# Editing a nanobody against a PemK/MazF family toxin

A methionine sits on one of the target's helices, a flexible, oily side chain with acidic residues close by. It belongs to a PemK/MazF family toxin from a type II toxin-antitoxin system of Enterococcaceae, and the binder facing it is a nanobody. All structures and outcomes here are computed predictions, so experiments might tell a different story.

Target sequence: MSNRDLIGQIKTSRFPYYNSKKGKMDFKSRPILIIGVEKEVGPCDLTILPVSSITNQKNIIFDYDIKLDINKYPLLSLKNTSYCRTSKVSTVSSHEVGVRTICNLKNTYPDIYKAINDAYEMYQNTLF

Starting nanobody: EVQLVESGGGLVQAGGSLRLSCVASGITIDKNRMAWYRQPPGNERDWVATILKDNTKYADSVKGRFTVSRDNAKNTLYLQMNSLEPEDTATYYCWDIQQDIWGQGTLVTVSS

Residues are numbered sequentially along each chain, without an antibody numbering scheme. At the start, the nanobody's CDR2 loop meets that methionine, M122, along with target D63, D118 and E121. CDR1 lies near target D63, CDR3 reaches target K72 and Y73, and framework residues rest against the helix at D111 and K114. Each variant is made from the running best and compared with it.

## N55D and D100E

The first variant combines N55D in CDR2 with D100E in CDR3, and it is a far poorer predicted binder. In the starting design, binder N55 rests against target M122. Binder D100 forms a salt bridge with target K72, hydrogen bonds to it through the backbone, and also hydrogen bonds to target Y73. The variant has no reliable pose, and this pair alone cannot show which edit is responsible. Both are dropped.

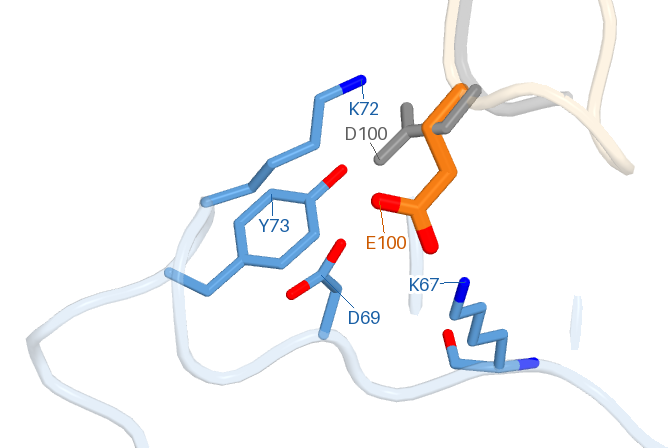
D100E is overlaid on the earlier pose, with the old side chain in gray, the new one in orange, and target K67, D69, K72 and Y73 in blue. The close-ups each come from a single predicted structure, whose polar contacts are dashed; the description keeps to bonds found in a majority of the models.

## D100E

On its own, D100E is predicted to be severely damaging. Again the nanobody cannot be placed with confidence. Glutamate keeps the negative charge but adds a methylene group, which suggests that the bonds to target K72 and Y73 depend on aspartate's shorter reach. This edit could account for the previous loss, leaving the effect of N55D unknown.

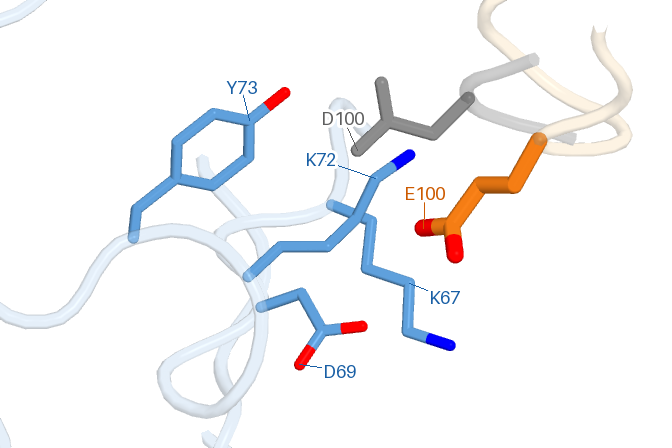
D100E is shown beside target K67, D69, K72 and Y73.

## T50S and W95P

Pairing T50S in CDR2 with W95P in CDR3 is disfavored by the calculation. Binder T50 hydrogen bonds to target D118, while binder W95 lies against target D111 and I112. Serine keeps the hydroxyl but loses a methyl group, and proline removes a broad aromatic surface while constraining the backbone. Proline is the more drastic change, but with paired edits and an uncertain pose, neither can be singled out. The starting design remains the running best.

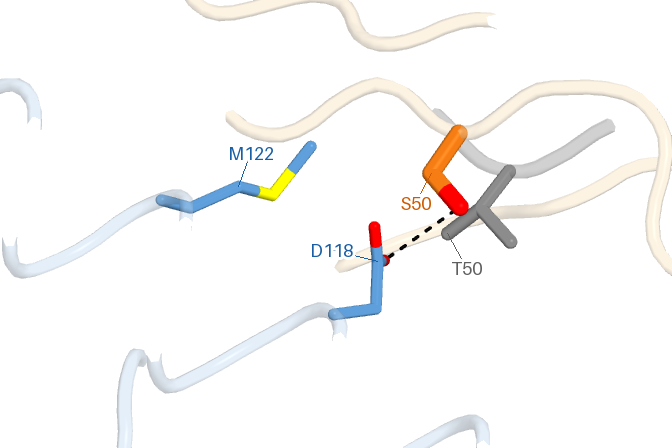
T50S appears with target D118 and M122.

## R33K and L52F

With R33K in CDR1 and L52F in CDR2, the nanobody is predicted to bind more tightly. Binder R33 hydrogen bonds to the backbone of target D63 and touches A119, whereas lysine bonds to the backbones of target F62 and D63 and leans on I66. At binder position 52, phenylalanine keeps leucine's contacts with target D63 and M122 and adds Y64 and A119.

The ring may better span the space between the target's loop and helix, or lysine may suit the loop backbone better. The credit cannot be divided, and both edits are carried forward.

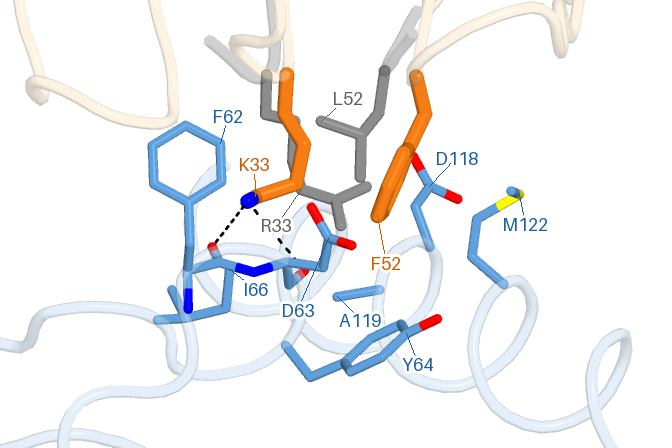
R33K and L52F are shown among target F62, D63, Y64, I66, A119 and M122.

## D100R

The calculation strongly disfavors D100R. The edit replaces the acid paired with target K72 by a long, positively charged side chain, and no dependable pose emerges. Repulsion from that lysine is plausible. Since glutamate also fares badly here, the position probably needs aspartate's size as well as its charge.

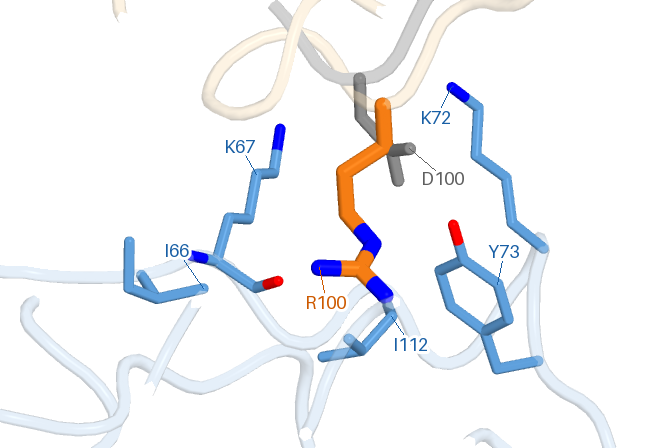
D100R is overlaid on the earlier pose near target I66, K67, K72, Y73 and I112.

## K31N and F52L

Together, K31N in CDR1 and F52L in CDR2 are predicted to be tolerated, with little change either way. Binder K31 rests on target F62, which asparagine only grazes. The restored leucine keeps target A119 and M122 but trades D63 and Y64 for D118, and binder T50 also settles against that aspartate.

This hints that phenylalanine is not essential at position 52, although K31N could be masking a difference. The running best keeps K31 and F52.

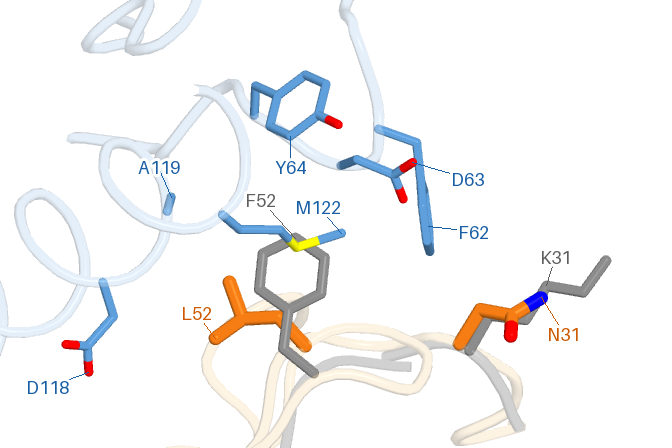
F52L and K31N appear with target F62, D63, Y64, D118, A119 and M122.

## Q98W

Q98W in CDR3 yields a much poorer predicted binder. Binder Q98 lies against target F62 and hydrogen bonds to its backbone. Tryptophan is bulkier and lacks glutamine's amide, so it may be unable to fit along this loop and make the same bond. The variant's pose is too uncertain to confirm that, and Q98 stays.

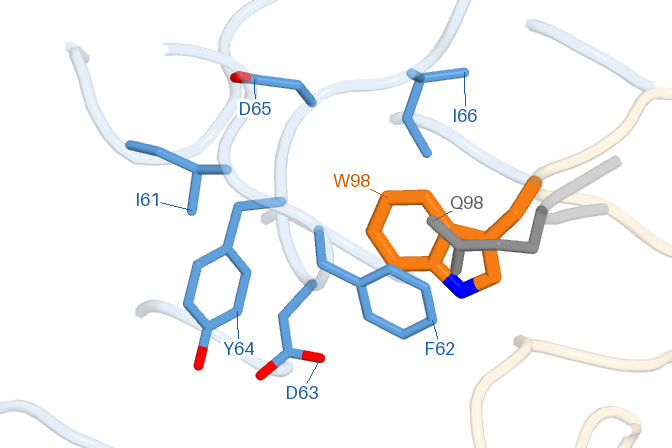
Q98W is overlaid on the earlier pose beside target residues I61 through I66.

## I97Q

Also in CDR3, I97Q is predicted to bind far more weakly. Binder I97 sits against target A115, a simple nonpolar contact. The glutamine variant has no trustworthy placement, but a likely cost is burying a polar amide against a methyl group that offers it no hydrogen bond. Isoleucine is retained.

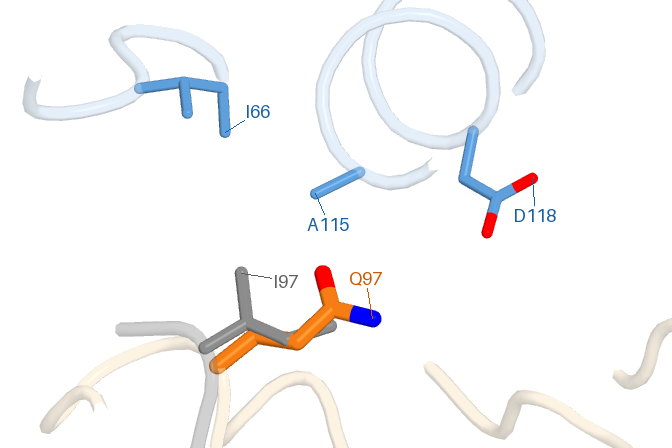
I97Q is shown with target I66, A115 and D118.

## K33M

K33M in CDR1 is predicted to be advantageous. The side chain gives up lysine's hydrogen bonds to the backbone of target F62 and D63, along with its contact with I66, and lies against the helix at D118 and A119. Binder Q98 gains a hydrogen bond to the target D63 backbone but loses its packing against F62, and binder K57 loses its packing against target E121.

Burying a charge means stripping away water, a cost that hydrogen bonds do not always repay. Methionine may gain by offering similar length and flexibility without the charge. This variant becomes the running best.

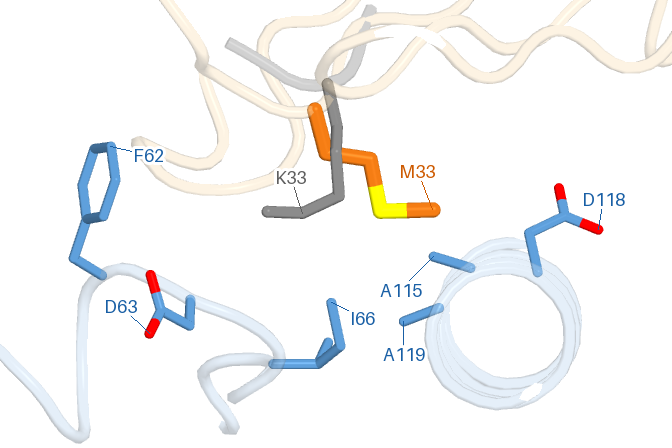
K33M is shown among target F62, D63, I66, A115, D118 and A119.

## N55Q

The calculation favors N55Q in CDR2. Asparagine simply touches target M122. Glutamine keeps that contact, reaches target N125, and hydrogen bonds to both N125 and the M122 backbone. The extra methylene seems to bring the same amide group within range of partners farther along the helix. Binder K57 also regains its packing against target E121, and N55Q is carried forward.

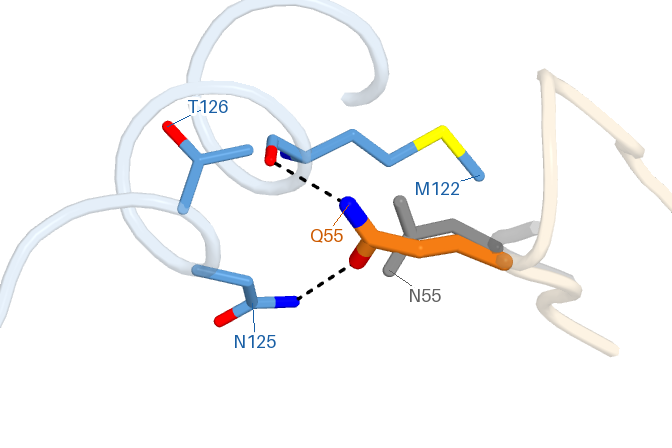
N55Q appears beside target M122, N125 and T126.

## Q55I

At the same position, Q55I is predicted to bind more weakly. Isoleucine still touches target M122, but it loses the contact with N125 and cannot form glutamine's side-chain hydrogen bonds. Like the original asparagine, it offers only packing, which supports the idea that glutamine's advantage comes from its polar reach. Q55 stays.

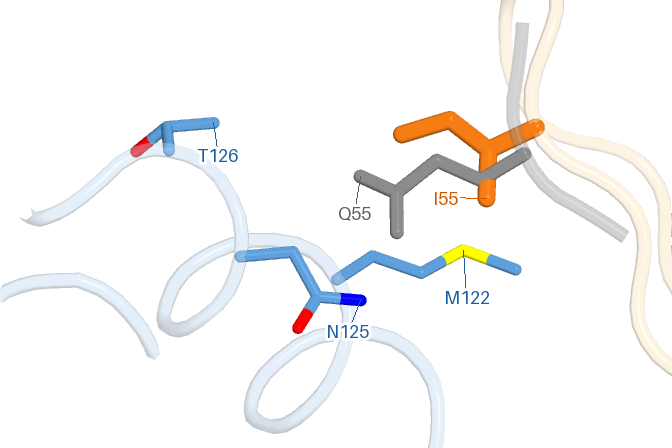
Q55I is shown with target M122, N125 and T126.

## K53R

K53R in CDR2 leaves predicted binding about the same. Both lysine and arginine lie against target D63 and form a salt bridge with it. Arginine adds a hydrogen bond to target Y64 without a clear benefit, perhaps because that bond merely replaces one with water. The running best keeps K53.

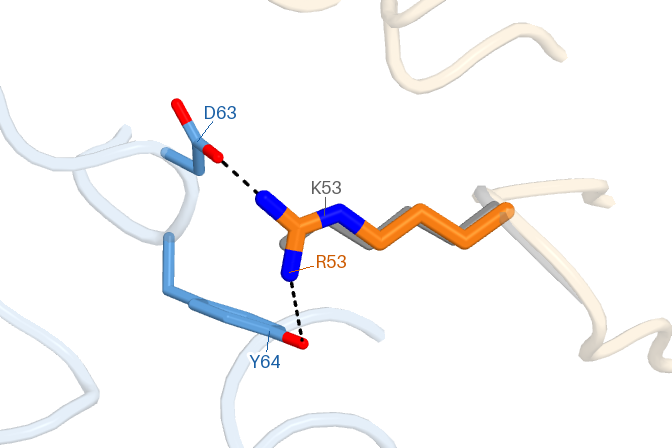
K53R appears next to target D63 and Y64.

## I97L

Making the I97L edit gives a poorer predicted binder. Leucine still contacts target A115, but elsewhere binder T50 loses its packing against target D118, as does binder K53 against target D63. Moving the side chain's branch point may shift how the nanobody sits. The loss is smaller than with glutamine, suggesting that nonpolar character matters most here and that shape matters too. I97 is kept.

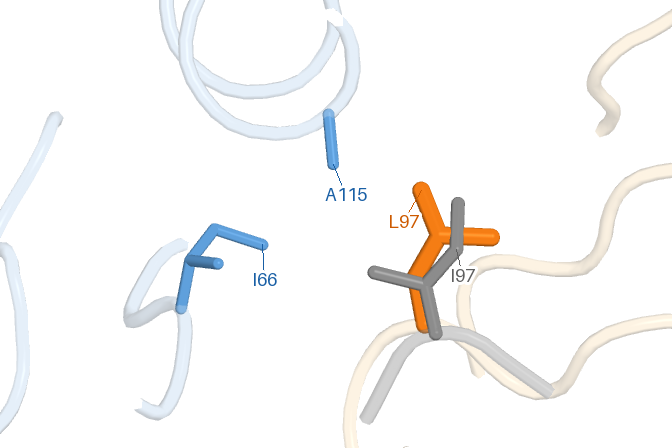
I97L is shown beside target I66 and A115.

## M33Y and K57V

The combination of M33Y in CDR1 and K57V in CDR2 is predicted to be highly damaging. In the running best, binder M33 touches target A119. Tyrosine keeps that contact, adds target D63 and M122, and hydrogen bonds to the D63 backbone. Binder K57 forms salt bridges with target D118 and E121 and touches M122, whereas valine scarcely reaches D118.

Binder T50, F52 and K53 each lose some packing as well, although Q98 gains contact with target F62. The missing salt bridges and crowding by the ring are both plausible causes, and neither edit is kept.

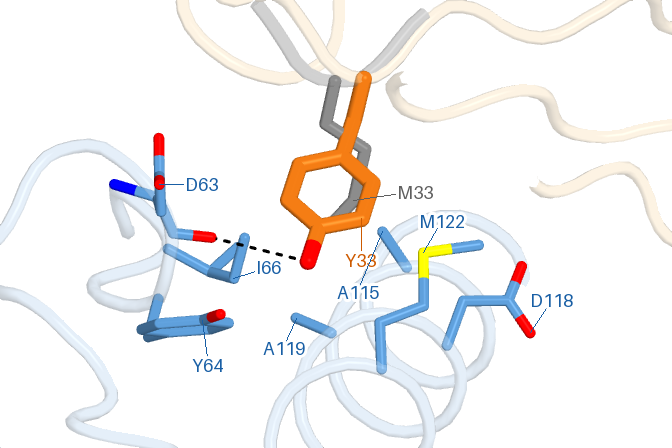
M33Y is shown among target D63, Y64, I66, A115, D118, A119 and M122.

## Q99Y

Q99Y in CDR3 is predicted to be tolerated, with no clear gain or loss. Glutamine only brushes target K72, and tyrosine makes no consistent contact, so this position seems peripheral. Nearby, binder Q98 switches its hydrogen bond from the target backbone at D63 to F62, and binder K53 loses its packing against target D63. The running best is unchanged.

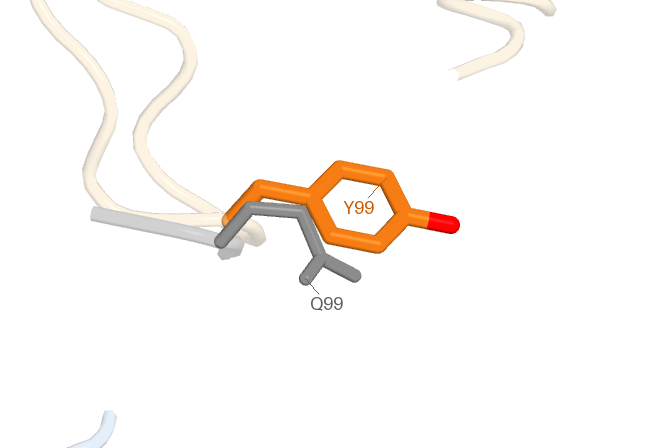
Q99Y is shown with no target residue close enough to be drawn.

## M33W

M33W is strongly disfavored by the calculation. Tryptophan keeps methionine's contact with target A119, adds D118 and M122, and hydrogen bonds to the D63 backbone. Its neighbors lose out, however: binder T50 no longer packs against target D118 and M122, nor binder K53 against target D63. A rigid ring may prop this part of CDR2 away from the target, which would also fit the similar losses in the tyrosine variant. M33 stays.

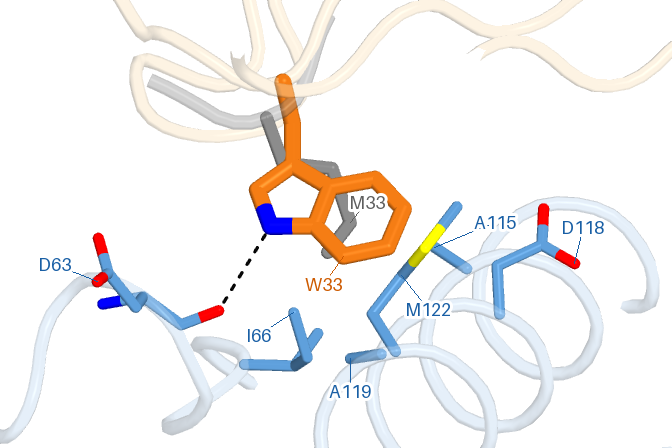
M33W is shown among target D63, I66, A115, D118, A119 and M122.

## The design with R33M, L52F and N55Q

The overall best is the variant produced by N55Q, which differs from the start by R33M (by way of lysine), L52F and N55Q. It is a far better predicted binder than the starting nanobody, and its interface is modelled with confidence.

Final nanobody: EVQLVESGGGLVQAGGSLRLSCVASGITIDKNMMAWYRQPPGNERDWVATIFKDQTKYADSVKGRFTVSRDNAKNTLYLQMNSLEPEDTATYYCWDIQQDIWGQGTLVTVSS

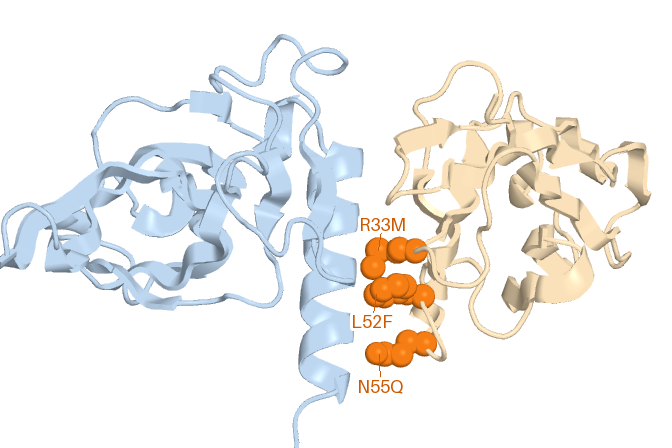
The whole final complex shows the target in pale blue and the binder in pale orange, with the side chains changed by R33M, L52F and N55Q as orange spheres.

## What this target wants from a binder

Along the target's helix, the predictions favor nonpolar side chains of fitting shape: isoleucine at binder position 97 against A115, and a flexible, uncharged methionine at position 33 against A119. Binder W95 covers target D111, I112 and A115, and F52 spans target Y64 and M122, although neither is tested alone and leucine may serve at 52.

Around that core, the predictions favor polar groups with suitable reach. Binder position 100 calls for a short aspartate facing target K72 and Y73, while glutamines at 55 and 98 reach target N125 and the loop backbone near D63, respectively. Either lysine or arginine at 53 pairs with target D63. Binder T50 and K57 engage the helix's acidic patch and look worth keeping, though the evidence comes from paired edits.

The changes to avoid, by these predictions, are large rings at binder positions 33 and 98, a longer or positive side chain at 100, a polar or differently branched one at 97, and the loss of hydrogen bonding at 55. Extra contacts at one position are no guarantee of tighter predicted binding, especially when its neighbors lose theirs.